How does the starting nanobody sit on its target? The target is a DUF86 domain-containing protein from bacteria, and the binder is a single-domain antibody of 126 residues. Both are numbered sequentially along the chains shown here.

Target sequence: MQPESKSLLHDVVRSIQSIRTFVHGRTFEQYKEDELLRSAVERKLEIIGEALNLLHKREPEVASALPDHRAAISFRNILIHGYSRVDHAIVWTVVTGRLEPLERAAKALLEAPEP

Starting binder sequence: QVQLVESGGGPVEAGGSLRLSCAASGRTSSIDLMAWFRQAPGKEREFLSVLYLRINTTSIADSVKGRFTMSRDPAKITVYLQMNGLKPEDTAVYYCAAVRNVWGVRPSDEEYYDDWGQGTQVTVSS

The predicted pose of the binder on its target:
Amino acid sequence: MQPESKSLLHDVVRSIQSIRTFVHGRTFEQYKEDELLRSAVERKLEIIGEALNLLHKREPEVASALPDHRAAISFRNILIHGYSRVDHAIVWTVVTGRLEPLERAAKALLEAPEP
Amino acid sequence: QVQLVESGGGPVEAGGSLRLSCAASGRTSSIDLMAWFRQAPGKEREFLSVLYLRINTTSIADSVKGRFTMSRDPAKITVYLQMNGLKPEDTAVYYCAAVRNVWGVRPSDEEYYDDWGQGTQVTVSS
Repeated sequence: MQPESKSLLHDVVRSIQSIRTFVHGRTFEQYKEDELLRSAVERKLEIIGEALNLLHKREPEVASALPDHRAAISFRNILIHGYSRVDHAIVWTVVTGRLEPLERAAKALLEAPEP
Repeated sequence: QVQLVESGGGPVEAGGSLRLSCAASGRTSSIDLMAWFRQAPGKEREFLSVLYLRINTTSIADSVKGRFTMSRDPAKITVYLQMNGLKPEDTAVYYCAAVRNVWGVRPSDEEYYDDWGQGTQVTVSS
């Protein structure tokens, strides 16, 4: 795995960890009512999607090992171009249910030995 | 794979009520959304409601708000559509659908739904 790909995986992991910190102890209703929190979470999801997009372009075999990587890339485009029409319940579903498998796979790739 | 089976349709008089059920089986742990759609004769499929399973929240289309309510069985992957104040215009085949990958989905767009039931007929007589 190339150094640039490791850097992109680190960006994914750090962004997921930031989201976890931001949403810790919050309910969906609190998230829905807090524009600052929503903006911060959406920004981190955009960073994740961009990092995965670059990873997919540079080393598609590495990217293919990450669950939902293409879906996360597509979600970045929706966040950038359609932010006023973003379904907050979809975002909350992603951050509470879909980021952990992605984080786990990214960490496993960073820790894997390469002969 | 996810399999969806609707039940509870049938004939009903105008002003009456029906409760539809949709039971999911198979790899149900992967389901993020379950929704109800309907298709009246000669019309396009219409979004009615969605349940966001992981956050236990529902949304109802404006056209049926106040008459239709979506709910779930807390013990299993079964969702319901309670339909009150039924009108002849509600005559349609009612479909249950599921999304397994929530990223970037618009719940009202049928094209995002991975799995569909066979449908159940509701016929409202005047």

All three of the binder's variable loops, CDR1, CDR2 and CDR3, meet a largely helical surface of the target. In CDR3, Trp103 lies among the target's Ala71, Ala72, Phe75, Val94 and Leu99 and hydrogen-bonds to Asp68, as does Asn101. Val102 and Pro107 touch the target's Ile90. In CDR2, Tyr52 hydrogen-bonds to Asp87 and covers Ala89 and Ile90, while Ile55 meets Phe28, Ala89 and Trp92. In CDR1, Asp32 forms a salt bridge with Arg98, and Leu33 rests on Ile90.

The structures are models, and the effects on binding are a prediction model's plausible estimates, not laboratory measurements. Each trial below is compared with the running best at that point.

## Trial 1: Leu33Phe

What if the binder's CDR1 leucine becomes a larger, aromatic phenylalanine?

Prediction: Leu33Phe is strongly disfavored by the calculation, so Leu33 stays. Both side chains touch the target's Ile90, but with Phe33 the backbone hydrogen bonds from Ser30 and Arg100 to Arg98 disappear, as does Tyr52's contact with Ile90. The larger ring may disturb its surroundings.

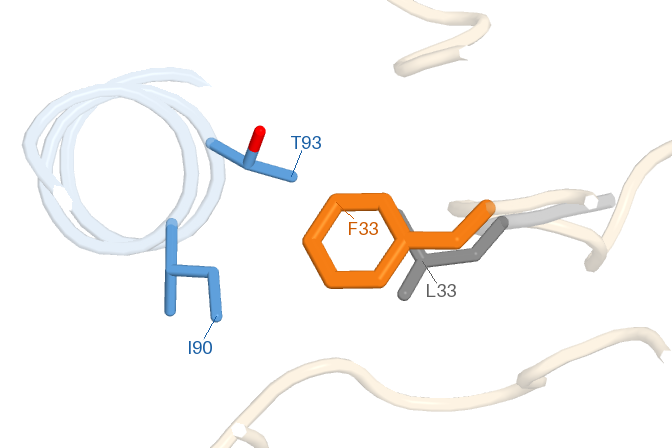
Leu33Phe in close-up, with the old side chain gray, the new one orange and the target's Ile90 and Thr93 blue. Here and below, any dashes link polar atoms that lie close in one sampled model; a bond that most other predictions lack is treated as absent in the text.

## Trial 2: Gly104Leu

What does a greasy side chain do at Gly104, in the middle of CDR3?

Prediction: Gly104Leu comes out far behind the running best, and the glycine is kept. Gly104 only grazes Phe75, Ile78 and Ile90 of the target, whereas Leu104 reaches Ala71 and Ser74. More contact doesn't help here, perhaps because the added bulk is hard to fit at this spot.

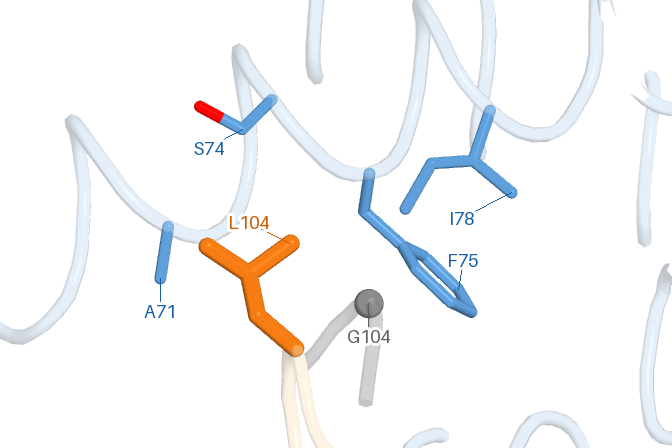
Gly104Leu beside the target's Ala71, Ser74, Phe75 and Ile78.

## Trial 3: Asn101Tyr

Can a large aromatic residue replace the small, polar Asn101 in CDR3?

Prediction: predicted binding is much weaker with Asn101Tyr, so the edit is dropped. Asn101 hydrogen-bonds to the target's Asp68; Tyr101 still lies against Asp68 but no longer shows that bond. The likely cost is a polar interaction exchanged for mere contact.

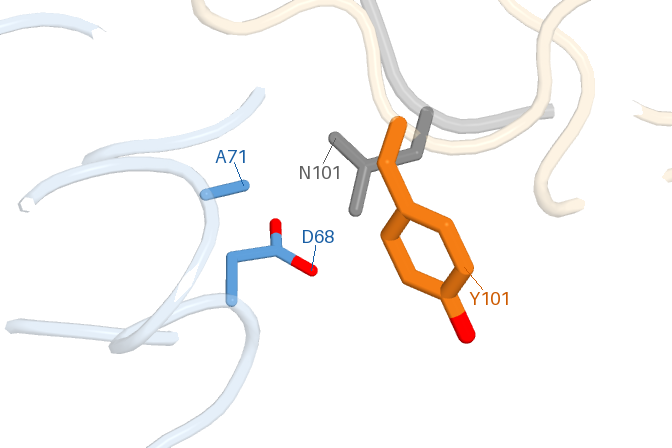
Asn101Tyr beside the target's Asp68 and Ala71.

## Trial 4: Tyr52Ser

What if Tyr52 in CDR2 is cut down to serine, which keeps a hydroxyl but loses the ring?

Prediction: Tyr52Ser is predicted to bind far more weakly, and Tyr52 remains. The tyrosine hydrogen-bonds to the target's Asp87 and covers Ala89 and Ile90. Ser52 has no reliably modelled position, so its contacts can't be read; it is probably too small to fill the same space.

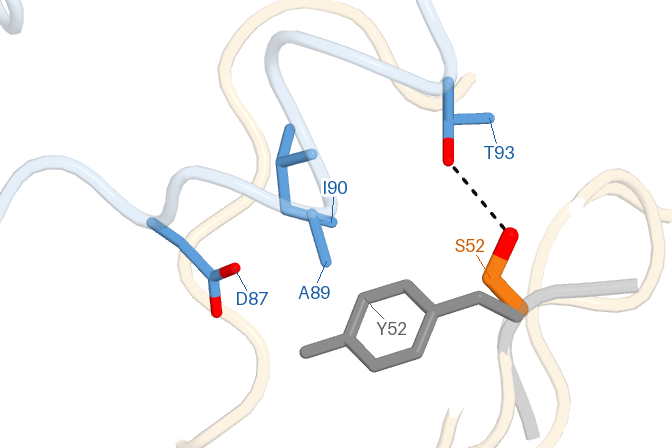
Tyr52Ser beside the target's Asp87, Ala89, Ile90 and Thr93.

## Trial 5: Thr57His

How does an aromatic histidine compare with the small Thr57 near the end of CDR2?

Prediction: Thr57His comes out ahead in the prediction and is carried forward. Thr57 makes only slight contact with the target's Phe28, while His57 lies firmly against it. A plausible reason is that the larger, aromatic side chain covers Phe28 better.

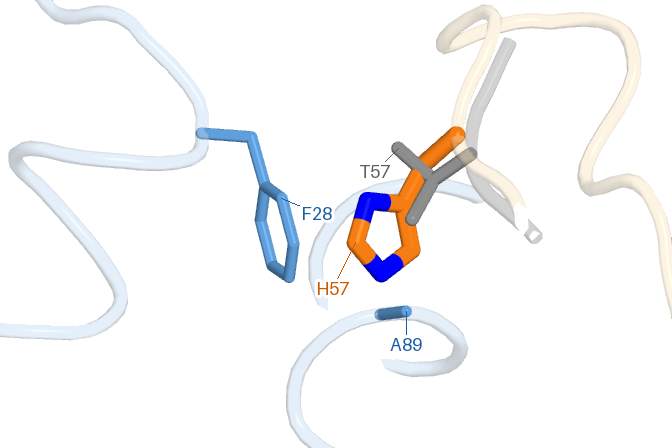
Thr57His beside the target's Phe28 and Ala89.

## Trial 6: Ile55Val

Does it matter if Ile55 in CDR2 is shortened to valine?

Prediction: predicted binding is weaker with Ile55Val, though the loss isn't among the large ones, and Ile55 stays. It touches Phe28, Ala89 and Trp92 of the target; Val55 keeps only Trp92. The shorter side chain probably covers less of this greasy patch.

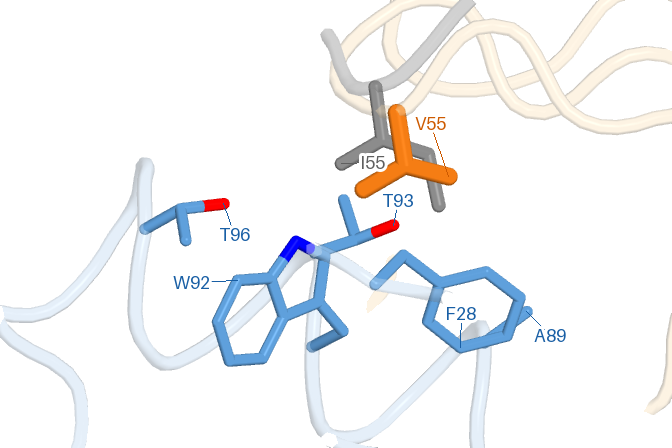
Ile55Val beside the target's Phe28, Ala89, Trp92, Thr93 and Thr96.

## Trial 7: Tyr52Trp + His57Asn

What happens when two CDR2 residues change together, one to a larger aromatic and the other to a small polar residue?

Prediction: the calculation strongly disfavors Tyr52Trp + His57Asn, and the running best keeps Tyr52 and His57. Tyr52 holds Asp87, Ala89 and Ile90 of the target, and His57 covers Phe28. Neither replacement settles into a trustworthy position. The pair may lose both anchoring points, but the trial can't divide the blame.

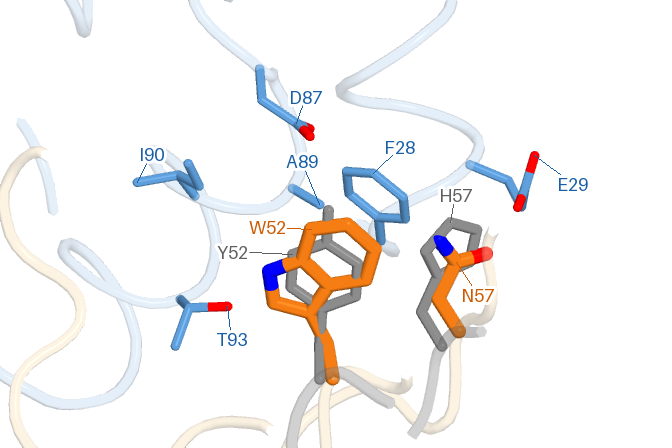
Tyr52Trp + His57Asn beside the target's Phe28, Glu29, Asp87, Ala89, Ile90 and Thr93.

## Trial 8: Val102Phe + Trp103Ile

Can the neighboring CDR3 residues Val102 and Trp103 trade sizes, with the aromatic ring moving one position earlier?

Prediction: Val102Phe + Trp103Ile falls far behind in the prediction, so neither edit is kept. Val102 touches the target's Ile90 and Thr93, while Trp103 fills a broad patch around Ala71, Ala72 and Phe75 and bonds to Asp68. The new side chains are too uncertainly placed to compare. Isoleucine can't replace tryptophan's side-chain hydrogen bond, which may contribute, but the two effects remain unseparated.

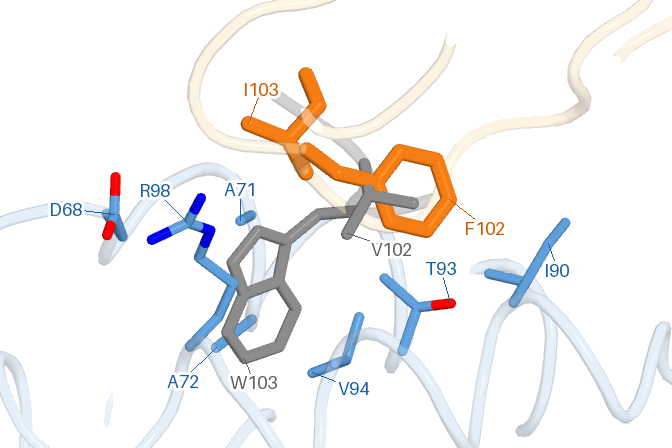
Val102Phe + Trp103Ile beside the target's Asp68, Ala71, Ala72, Ile90, Thr93, Val94 and Arg98.

## Trial 9: Leu33Lys

What if the CDR1 position occupied by Leu33 receives a positive charge?

Prediction: Leu33Lys is predicted to bind much more weakly, and the leucine is retained. Leu33 rests on the target's Ile90, whereas Lys33 has no dependable placement. A charged side chain is probably a poor match for greasy Ile90.

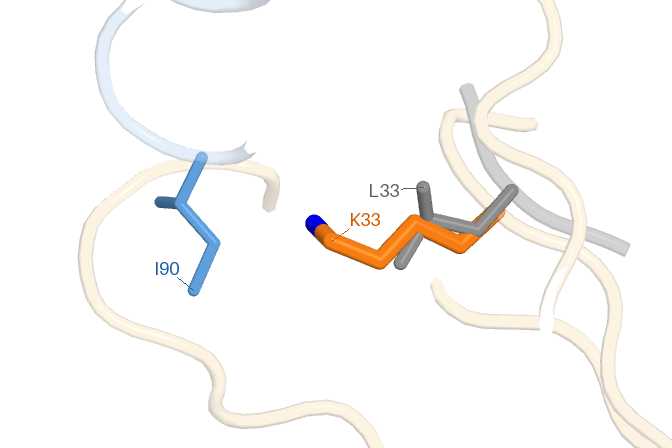
Leu33Lys beside the target's Ile90.

## Trial 10: Tyr52Arg

Can a long, positively charged arginine take over from Tyr52 in CDR2, close to the target's acidic Asp87?

Prediction: predicted binding is far weaker with Tyr52Arg, so Tyr52 stays. Its hydrogen bond to Asp87 and its cover over Ala89 and Ile90 have no clear successor, since the model leaves Arg52 poorly defined. Opposite charge alone apparently doesn't make up for the lost aromatic ring.

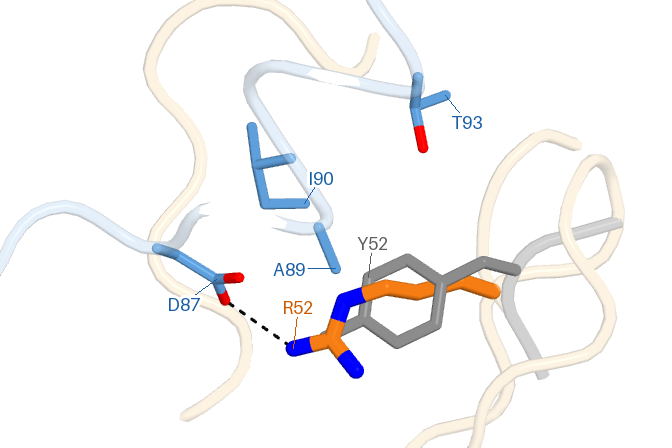
Tyr52Arg beside the target's Asp87, Ala89, Ile90 and Thr93.

## Trial 11: Asp32Glu

What does one extra carbon do to the acidic residue at position 32 in CDR1?

Prediction: Asp32Glu is favored by the calculation and joins Thr57His in the running best. Both acids form a salt bridge with the target's Arg98, while Arg100 of the binder loses its backbone hydrogen bond to Arg98. The longer side chain may suit the site better, but the contacts don't clearly explain the gain.

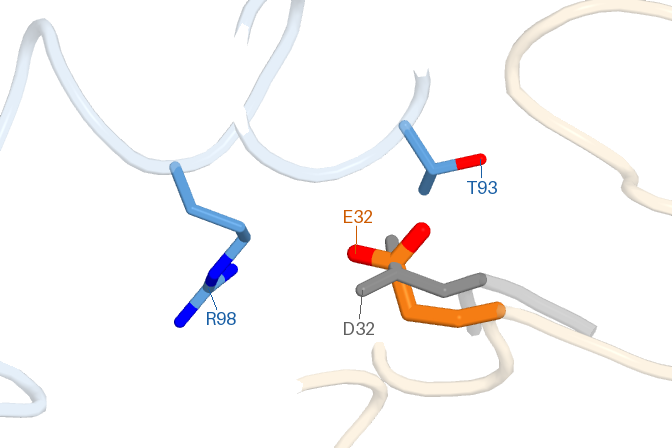
Asp32Glu beside the target's Thr93 and Arg98.

## Trial 12: Gly104Pro

Can the flexible Gly104 in CDR3 be replaced by rigid proline?

Prediction: Gly104Pro comes out far behind, and Gly104 is kept. The proline gains contact with Ser74, Phe75 and Ile78 of the target, yet Trp103 loses its hydrogen bond to Asp68. Bulk or stiffness here may disturb the neighboring tryptophan.

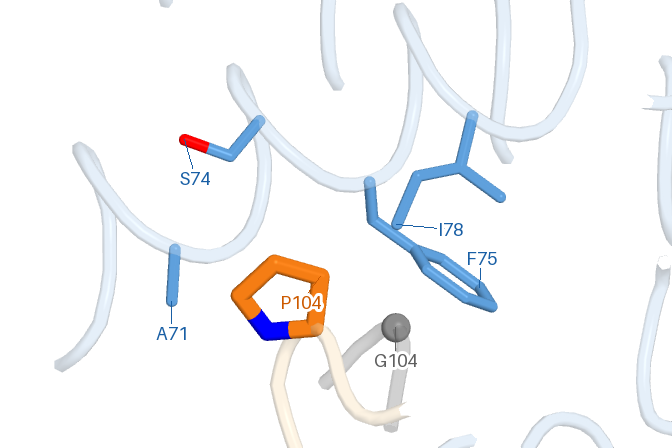
Gly104Pro beside the target's Ala71, Ser74, Phe75 and Ile78.

## Trial 13: Gly104Arg

How does the same glycine position take a long, charged side chain?

Prediction: Gly104Arg is disfavored by the calculation, by a plain rather than a large margin, and is not adopted. Gly104's light touches on Phe75, Ile78 and Ile90 give way to contact with the target's Ser74. As with the other replacements at this position, added bulk is the likely problem.

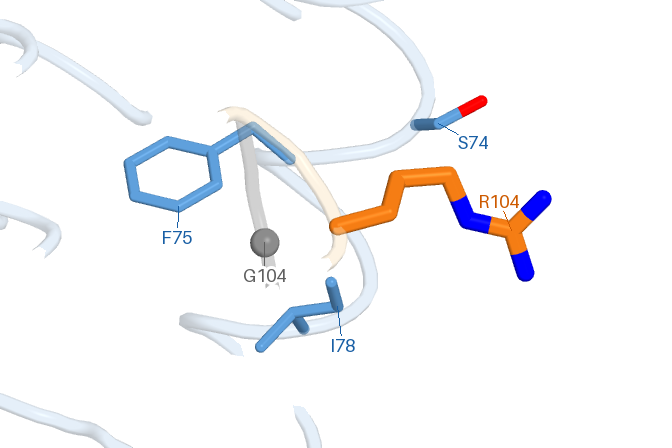
Gly104Arg beside the target's Ser74, Phe75 and Ile78.

## Trial 14: Leu33Pro + Arg106His

What if CDR1 receives a proline at position 33 while Arg106 in CDR3 becomes histidine?

Prediction: predicted binding is stronger with Leu33Pro + Arg106His, and both edits are carried forward. Pro33 has no steady contact with the target, so Leu33's hold on Ile90 is gone. Arg106 gives up a hydrogen bond to Ser84, and His106 lies against Arg85 and Asp87. Elsewhere, Glu32 reaches Thr93, Arg54 hydrogen-bonds to the backbone of Thr96 and moves out of its close approach to the like-charged Arg98, and Asn101 bonds to Asp68. These shifts may outweigh the losses, but the trial can't say which edit helps.

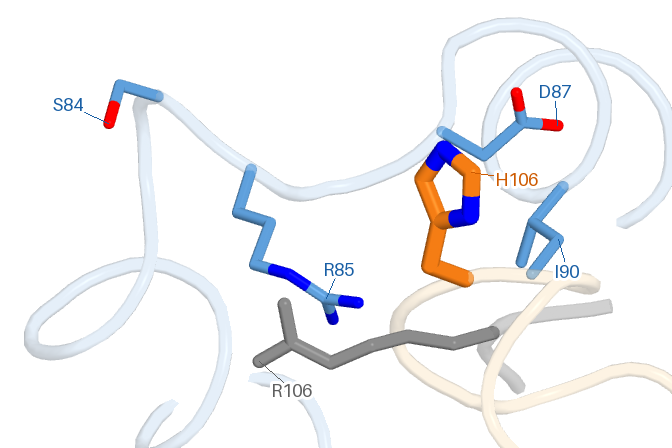
Arg106His, from the paired edit, beside the target's Ser84, Arg85, Asp87 and Ile90.

## Trial 15: Trp103Phe + Pro107Gln

Can CDR3 manage with a smaller aromatic at position 103 and a polar residue at 107?

Prediction: Trp103Phe + Pro107Gln is predicted to bind much more weakly, so both original residues remain. Trp103 fills the patch around Ala71, Ala72, Phe75 and Val94 and bonds to Asp68; Pro107 touches Asp87. Neither new side chain is placed with certainty. Phenylalanine can't supply tryptophan's side-chain hydrogen bond, a possible factor, though Pro107Gln may share the blame.

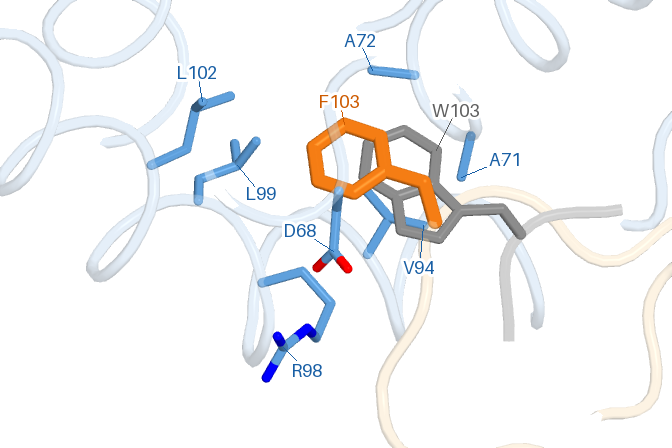
Trp103Phe beside the target's Asp68, Ala71, Ala72, Val94, Arg98, Leu99 and Leu102.

## Trial 16: Tyr52Phe

What if Tyr52 keeps its ring but loses its hydroxyl?

Prediction: Tyr52Phe falls plainly, not drastically, behind the running best, and Tyr52 stays. Phe52 still covers Ala89 and Ile90 of the target, but the hydrogen bond to Asp87 is gone. His106 also leaves Asp87, and Asp109 loses its salt bridge with Arg85. The missing hydroxyl is the simplest explanation.

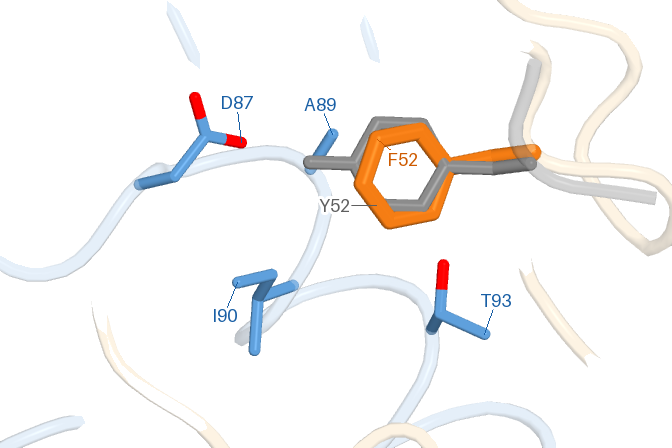
Tyr52Phe beside the target's Asp87, Ala89, Ile90 and Thr93.

## Trial 17: Val105Leu + Pro107Leu

Can two leucines replace Val105 and Pro107 in the later part of CDR3?

Prediction: the calculation strongly disfavors Val105Leu + Pro107Leu, and neither is kept. Val105 touches Ile78 and Arg85 of the target and pairs backbone to backbone with Asp87; Leu105 keeps only Ile78. Leu107 trades Pro107's contact with Asp87 for a faint one with Ile90. Asn101 also loses its bond to Asp68. The larger side chains may shift the loop, but the edits can't be judged separately.

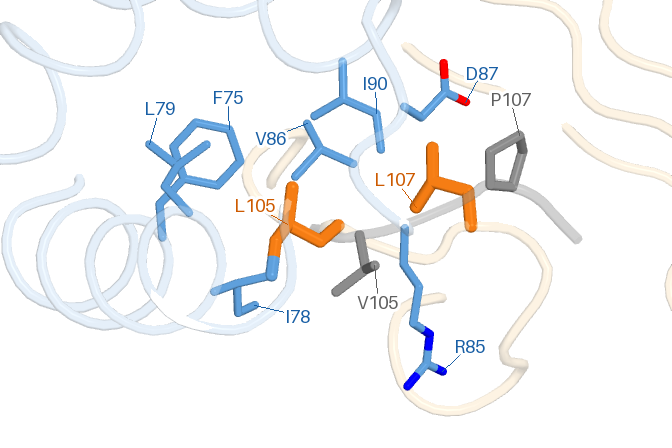
Val105Leu + Pro107Leu beside the target's Phe75, Ile78, Leu79, Arg85, Val86, Asp87 and Ile90.

## Trial 18: Tyr52Leu

Is a greasy side chain without a ring enough at position 52?

Prediction: predicted binding is far weaker with Tyr52Leu, so Tyr52 is retained. Leu52 still touches Ala89 and Ile90, but the hydrogen bond to Asp87 is lost, as is Val105's backbone pairing with that residue. New contacts from Ile55, His57 and Pro107 don't compensate. Leucine offers neither tyrosine's ring nor its hydroxyl, a likely reason for the fall.

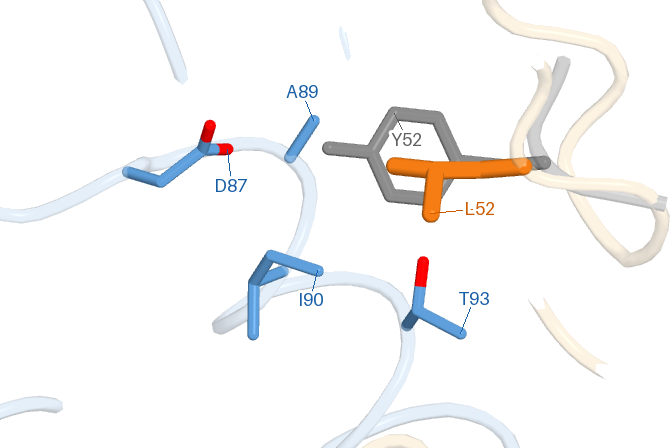
Tyr52Leu beside the target's Asp87, Ala89, Ile90 and Thr93.

## The overall best

Which design finishes ahead? It is the one carrying Thr57His + Asp32Glu + Leu33Pro + Arg106His, and its predicted binding is far stronger than that of the start.

Final binder sequence: QVQLVESGGGPVEAGGSLRLSCAASGRTSSIEPMAWFRQAPGKEREFLSVLYLRINHTSIADSVKGRFTMSRDPAKITVYLQMNGLKPEDTAVYYCAAVRNVWGVHPSDEEYYDDWGQGTQVTVSS

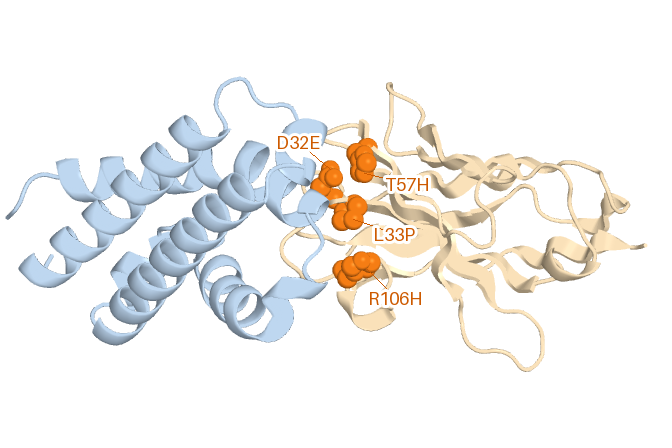
The whole final complex, with the target pale blue, the binder pale orange and the side chains that differ from the start shown as orange spheres.

## What this target wants from a binder

Which positions carry the interface, and what does each need? The predictions favor tyrosine at 52, where a ring covers the target's Ala89 and Ile90 and a hydroxyl accompanies the bond to Asp87. Every replacement tried there is weaker, and phenylalanine, tested alone, loses less than serine, arginine or leucine.

They also favor keeping Trp103 in the patch around Ala71, Ala72 and Phe75, although it was changed only alongside a neighbor. Asn101 suits Asp68 better than tyrosine does. Ile55 outperforms the shorter valine, and His57 improves on threonine beside Phe28.

At position 32, glutamate is preferred to aspartate. The final model shows it against Thr93 rather than in a salt bridge with Arg98, so the reason remains open. Pro33 and His106 are favored only as a pair.

What should be avoided? The predictions advise against any of the side chains tried at Gly104, and against phenylalanine or lysine at position 33. Changing Val105 and Pro107 together to leucine also looks costly, though the share of each is unknown. Extra contact alone is a poor guide: Gly104Pro gains some and still falls far behind.